The target was a DUF192 domain-containing protein.

Target sequence: MRRSWQDGERVLRTPNGPVPLRVAASYRARTRGLLGSDGITGALLLTPASSIHTVRMRFAIDVAYLDRRLRVLAVRTMPPGRVGRPRLRARHVLEAEAGAMAGWGVVRGAVLAVD

Starting minibinder sequence: NKEKLEKILEKIKKAKKEYEKVKKSGGSYSEFVKELKEIIKLIEKVKNKSEELDNVKAFLQMLVVVYADGKAPEKSDFDLSVIYSRLEEIKKQQ

Predicted structure:
């Protein structure tokens, strides 16, 4: 049973350990994303989301598309200034520093959790 | 819901035509954004929305943000015809 996601700080459980997580669930938070940032520590979860954009970002990111049960559908590295294609089975999009997701074991098929 | 989905499909076609027109002419995407907002409102009226339809809404909301200033991003990797086809499949399941 899933009630609702709220903006805030959580912990992401990955195959290779816990990662600090920020949740962007409100329209305003999802719209802001990483805008204005020079980098990211830990991960940002956009929910609901079925795609991602890096327009006006200043750095590349790793992007994981997650289904409703937090299973990883795909992982991509995206340069700035892009709009990704939608993945209509994705319910969440996870963002991290470029290269970080492999180190966390966040790969297609992995199942994540949020505390 | 079938009738509402038919209306949404019509609006997706209209938005696609506007998108392609602006992309070709180099003008403002502001009308495209307005049309996306109308589609989002129509989706919100669908009862018992499938997860896929709700995800279409989320994608359109993202496009509204991306094109809000009427300008195109450096590069985009989407095709509204793909969205149209997925919505047709959803409609057939009604």
């Amino acid at each position: 049973m899933r009630r609702s996601w709220q903006d805030g700080e959580r912990v992401l459980r990955t195959p290779n350990g816990p990662v600090p997580l920020r949740v962007a669930a409100s329209y305003r938070a999802r719209t802001r994303g990483l805008l204005g940032s020079d980098g990211i520590t830990g991960a940002l979860l956009l929910t609901p989301a079925s795609s991602i954009h890096t327009v006006r970002m200043r750095f590349a990111i790793d992007v994981a598309y997650l289904d409703r049960r937090l299973r990883v559908l795909a992982v991509r590295t995206m340069p700035p200034g892009r709009v990704g294609r939608p993945r209509l089975r994705a319910r969440h999009v996870l963002e991290a520093e470029a290269g970080a997701m492999a180190g966390w074991g966040v790969v297609r098929g992995a199942v994540l959790a949020v505390d | 819901n079938k009738e509402k989905l038919e209306k949404i499909l019509e609006k997706i076609k209209k938005a696609k035509k506007e998108y392609e027109k602006v992309k070709k002419s180099g003008g403002s995407y502001s009308e495209f954004v307005k049309e996306l907002k109308e589609i989002i409102k129509l989706i919100e009226k669908v009862k018992n929305k499938s997860e896929e339809l709700d995800n279409v809404k989320a994608f359109l909301q993202m496009l509204v943000v991306v094109y809000a200033d009427g300008k195109a991003p450096e590069k985009s990797d989407f095709d509204l015809s793909v969205i149209y086809s997925r919505l047709e499949e959803i409609k057939k399941q009604q």

Every structure and binding outcome described here was computed rather than measured.

The first candidate, E6Q, was predicted to bind about as tightly as the starting design. Position 6, in the binder's first helix, made no lasting contact with the target as either glutamate or glutamine. The starting design was kept.

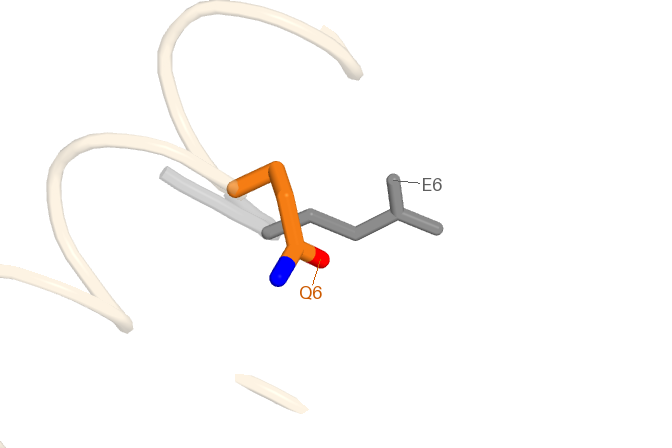
E6Q, with the old side chain gray and the new one orange; target residues, blue in close-ups, are too distant to appear here. Only one of the repeated predictions is pictured each time, with dashes for its possible hydrogen bonds; a bond that most other predictions lack is treated as absent in the text.

M62Y, in the third helix, was expected to reduce affinity greatly. Met62 had rested against the target's Ser51, Ile52 and His53, whereas the tyrosine variant could not be placed reliably. A rigid aromatic ring probably did not fit where the flexible methionine had.

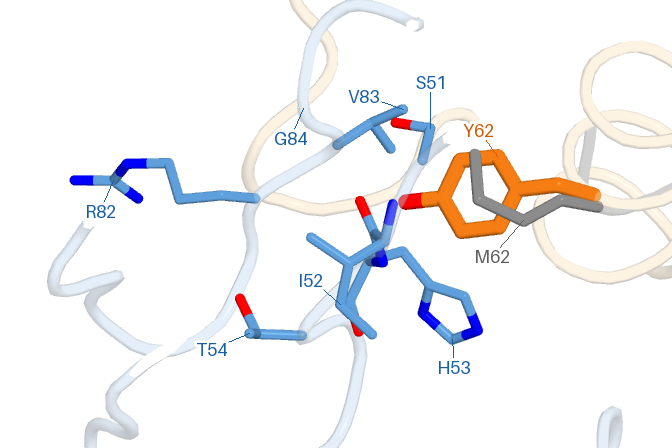
M62Y overlaid on the earlier pose, near target Ser51, Ile52 and His53.

V66S+S76I was predicted to bind far more weakly. Val66, in the third helix, had packed against target His53 and Val83, while the binder's loop residue Ser76 had only grazed Val83. No dependable binding arrangement emerged, and either lost nonpolar packing or added bulk in the loop could have been responsible.

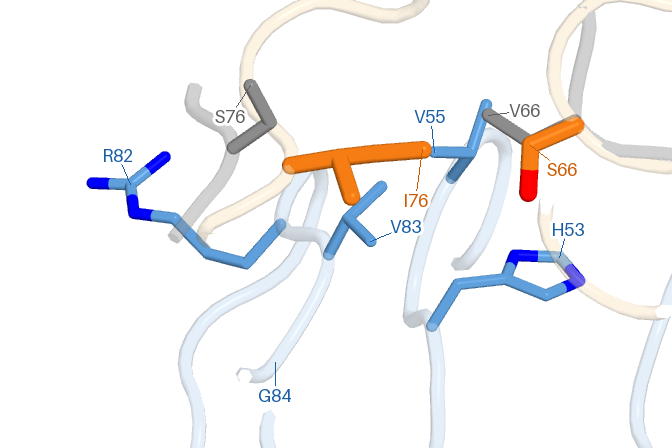
V66S+S76I overlaid on the earlier pose, near target His53, Val55 and Val83.

With F59Y+D77E, predicted affinity was essentially unchanged. In the third helix, Tyr59 preserved the phenylalanine's packing against target Ser51 and Pro86 and added a hydrogen bond to the Gly84 backbone. In the binder's loop, Glu77 exchanged a backbone hydrogen bond with target Arg85 for a salt bridge. Gains and losses may have cancelled, and neither substitution was kept.

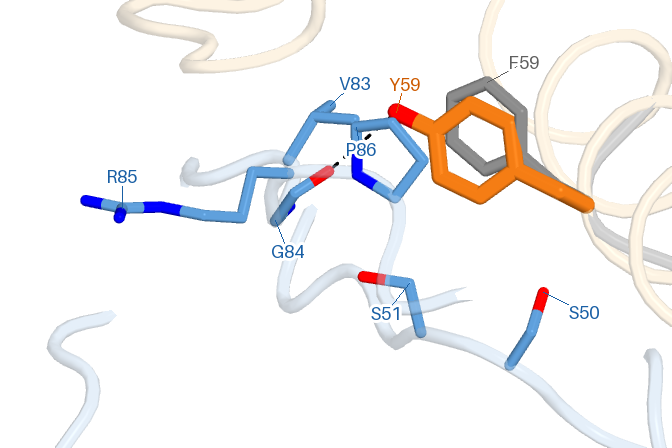
F59Y beside target Ser51, Gly84, Arg85 and Pro86.

V65D was predicted to bind more tightly and became the best design so far. Valine at this third-helix position had simply leaned on target Thr31. Aspartate packed against both Tyr27 and Thr31 and hydrogen-bonded to them, with a backbone hydrogen bond to target Arg56 as well. A carboxylate plausibly suited these hydroxyl-bearing neighbours better than a hydrocarbon, although polar contacts also rearranged elsewhere along the helix.

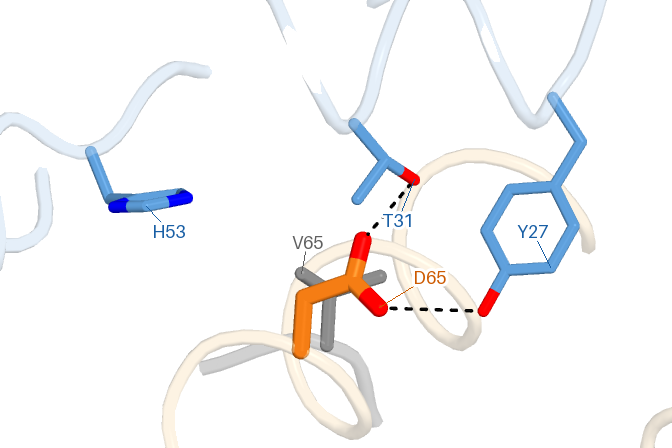
V65D beside target Tyr27, Thr31 and His53.

Made on that new background, D65T+R86I was expected to reduce affinity. Thr65 only brushed target Tyr27, Thr31 and Arg56, giving up the aspartate's hydrogen bonds. Ile86, in the fourth helix, touched target Leu88 as arginine had. Position 65 was therefore the likelier cause, though the substitutions were not separated.

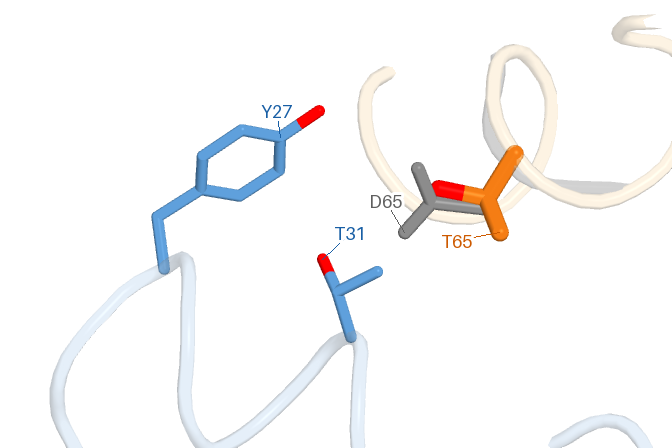
D65T beside target Tyr27 and Thr31.

The candidate N55S+Q61N+K75R was predicted to bind much more weakly. In the third helix, Asn55 had hydrogen-bonded to the backbone of target Ala49 and Ala90, and Gln61 to target Arg30. The binder's loop residue Lys75 had paired its backbone with target Gly81 and Val83. The shorter helix side chains may have fallen out of reach, but the variant had no trustworthy placement from which to judge.

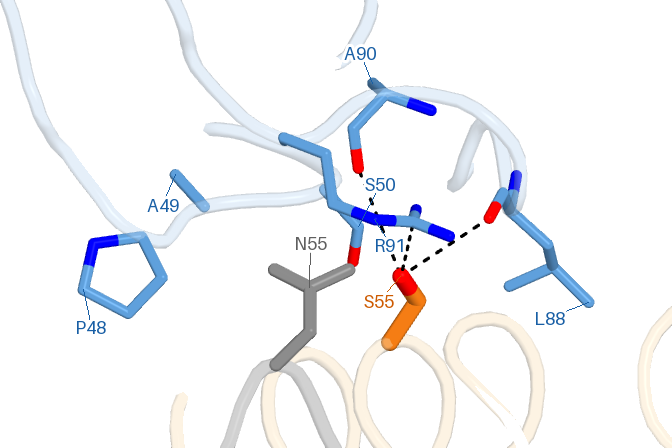
N55S near target Ala49, Ser50, Ala90 and Arg91.

D65E was expected to reduce affinity. Glutamate retained the hydrogen bond to target Tyr27 but lost those to Thr31 and Arg56. Since the charge was the same, this site appeared to depend on where the carboxylate sat, and an extra methylene put it out of register.

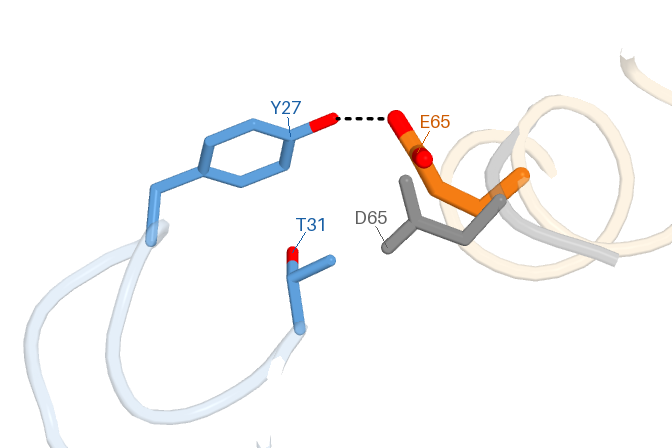
D65E beside target Tyr27 and Thr31.

A candidate bearing K71F was predicted to bind more weakly. Lys71, in the binder's loop, had no persistent partner, while phenylalanine lay against target Arg56. Elsewhere, binder Glu52 lost its salt bridges to target Arg68 and Arg91. The local contacts did not explain the decline.

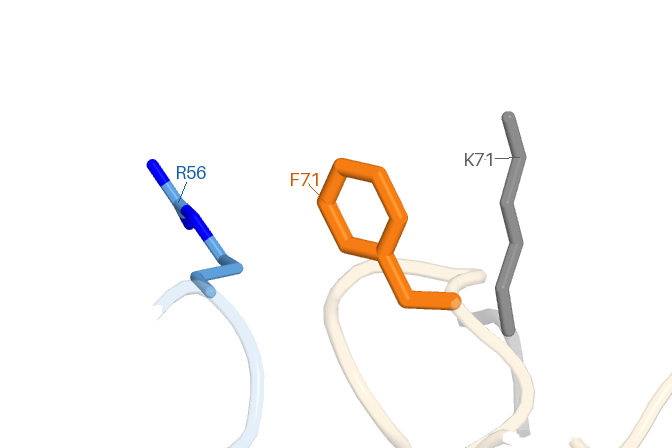
K71F beside target Arg56.

For N55E+V66N, a large reduction in affinity was expected. The substitutions replaced the amide that had bonded to the target backbone and the valine that had packed against target His53, Val55 and Val83. No convincing complex was obtained. A charge near backbone carbonyls or a polar group on a largely nonpolar patch could each have been costly.

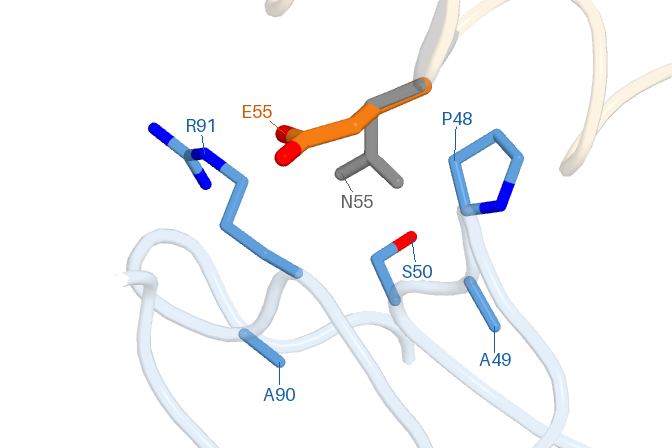
N55E overlaid on the earlier pose, near target Ala49, Ala90 and Arg91.

N55V+R86K was expected to enhance affinity, and both substitutions joined V65D in the best design so far. Val55 traded the asparagine's hydrogen bonds for packing against target Ser50 and Arg91. Lys86 still touched target Leu88 but avoided the arginine's close approach to the like-charged Arg91, which gained a salt bridge with binder Glu51. Better packing, less repulsion or both may have helped.

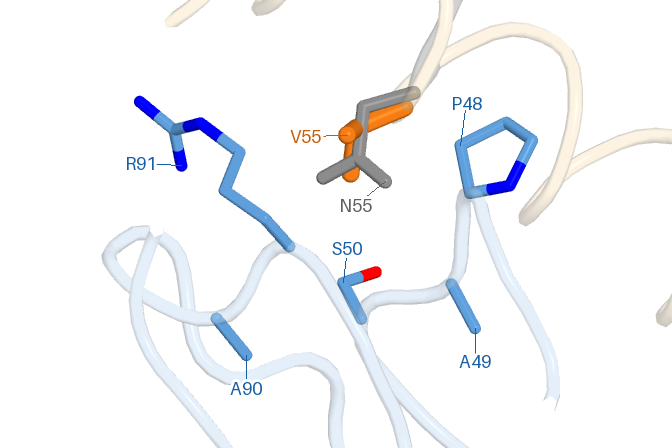
N55V near target Ser50, Ala90 and Arg91.

D77V was predicted to bind more weakly. The binder's loop kept its backbone hydrogen bonds to target Val83 and Arg85, so the contacts offered no clear explanation. Valine's branched side chain may have been less comfortable in this stretch of loop.

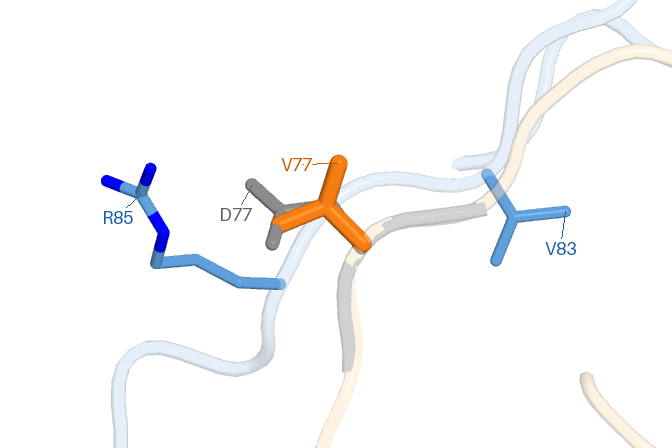
D77V beside target Val83 and Arg85.

V82F+K86M was expected to reduce affinity sharply. Both fourth-helix positions had rested on target Leu88. Phe82 moved to target Arg85, while Met86 touched Pro86 as well as Leu88. The whole binder shifted, separating its Ala58 from target Pro48 and its Gln61 from target Tyr27. Added bulk on one helix may have dislodged its neighbour.

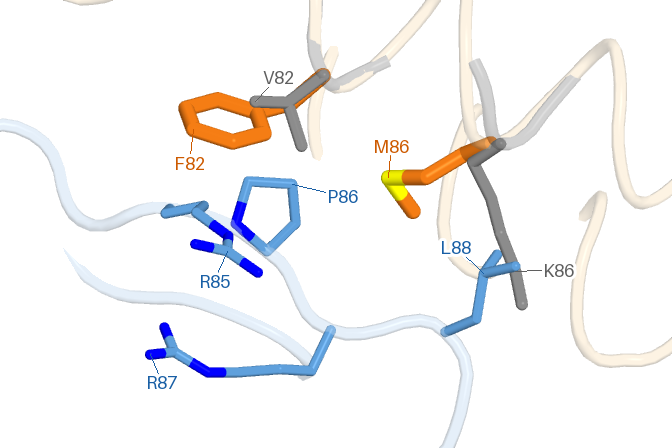
V82F+K86M, with the old binder overlaid on the new pose, near target Arg85, Pro86 and Leu88.

The combination V55L+V66M+V82L was predicted to bind far more weakly. Leu55 reached target Pro48 and Ala49 in place of Ser50, Met66 lost touch with target Val55, and Leu82 left target Leu88. Binder Lys75 also lost its backbone pairing with target Gly81 and Val83. Each new side chain was larger, suggesting that crowding had lifted the loop away.

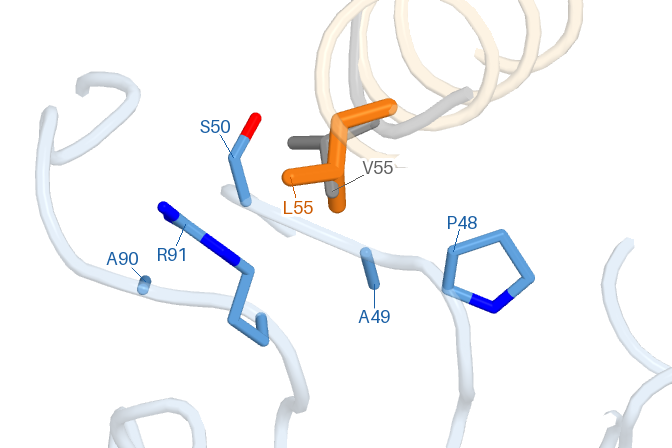
V55L near target Pro48, Ala49, Ser50 and Arg91.

A58S+V66A+S76A was predicted to bind far more tightly and was carried forward as the best design so far. In the third helix, Ser58 kept the alanine's contact with target Pro48 and added hydrogen bonds to that residue's backbone and to Arg30. Ala66 touched only target His53, and Ala76 lay against Val83 as serine had. Binder Met62 now reached target Val83, while binder Glu74 paired its backbone with target Gly81. The new hydroxyl and the smaller residue at 66 may have allowed closer seating, but no substitution was tested alone.

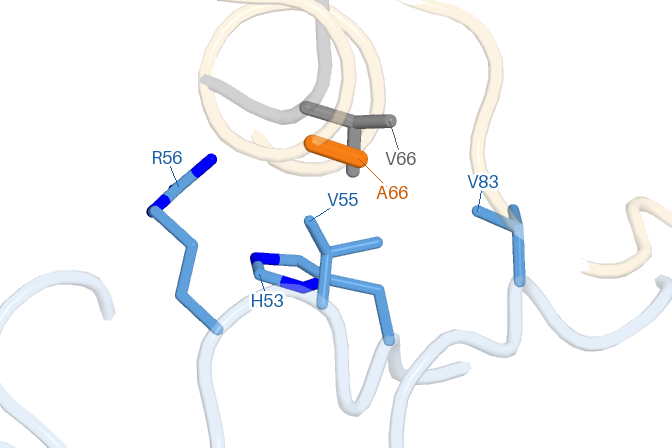
V66A near target His53, Val55, Arg56 and Val83.

F59Y+D77A+F78L left expected affinity about the same and was not retained. Tyr59 again bonded to the backbone of target Gly84. In the binder's loop, Ala77 kept its backbone hydrogen bond to target Val83 but lost the one to Arg85, and Leu78 merely skimmed Val83, where phenylalanine had packed. A looser loop may have offset the added bond.

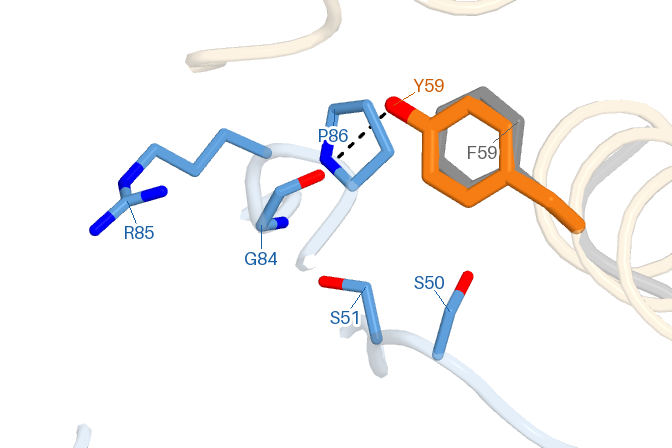
F59Y beside target Ser51, Gly84 and Pro86.

V55L+A66T+V82R was expected to reduce affinity greatly. Leu55 again moved from target Ser50 toward Pro48 and Ala49, and Thr66 touched target Val83 instead of His53. Arg82 gave up the valine's contact with target Leu88 and brought a positive charge near Arg85. Binder Ser58 also lost its hydrogen bond to target Arg30. Crowding and repulsion were both plausible causes.

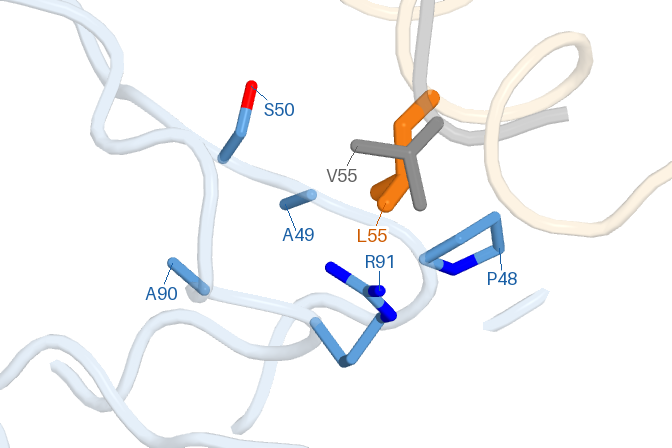
V55L near target Pro48, Ala49, Ser50 and Arg91.

The best design overall was N55V+A58S+V65D+V66A+S76A+R86K, which was predicted to bind far more tightly than the starting design, with a confidently modelled interface.

Final sequence: NKEKLEKILEKIKKAKKEYEKVKKSGGSYSEFVKELKEIIKLIEKVKNKSEELDVVKSFLQMLVDAYADGKAPEKADFDLSVIYSKLEEIKKQQ

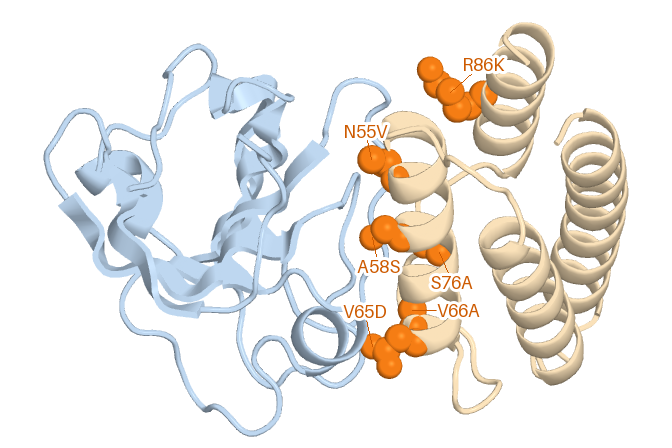
The final complex, with the target pale blue, the binder pale orange and side chains that differ from the start shown as orange spheres.

The predictions favored a binder whose third helix combined compact packing groups with precisely placed polar ones. Its Val55, Phe59, Met62 and Ala66 covered the target's Ser50 to His53 segment, Val83 and Pro86. Binder Ser58 and Gln61 hydrogen-bonded to target Arg30, and binder Glu51 paired with target Arg68 and Arg91. Aspartate at 65 was the only gain isolated by a single substitution, and in the final model it engaged target Thr31, His53 and Arg56. Beyond the helix, the backbone of binder residues 74, 75 and 77 paired with the target's Gly81 to Arg85 stretch, while binder Val82 and Lys86 covered target Leu88.

The predictions disfavored tyrosine at binder position 62, a longer acid at 65, phenylalanine at 71 and valine at 77. Less certainly, because the substitutions came in combination, they argued against residues larger than valine at 55 and 82, polar or long side chains at 66, and added positive charge beside the target's arginines. Overall, they favored modest side chains that left the loop's backbone pairing intact.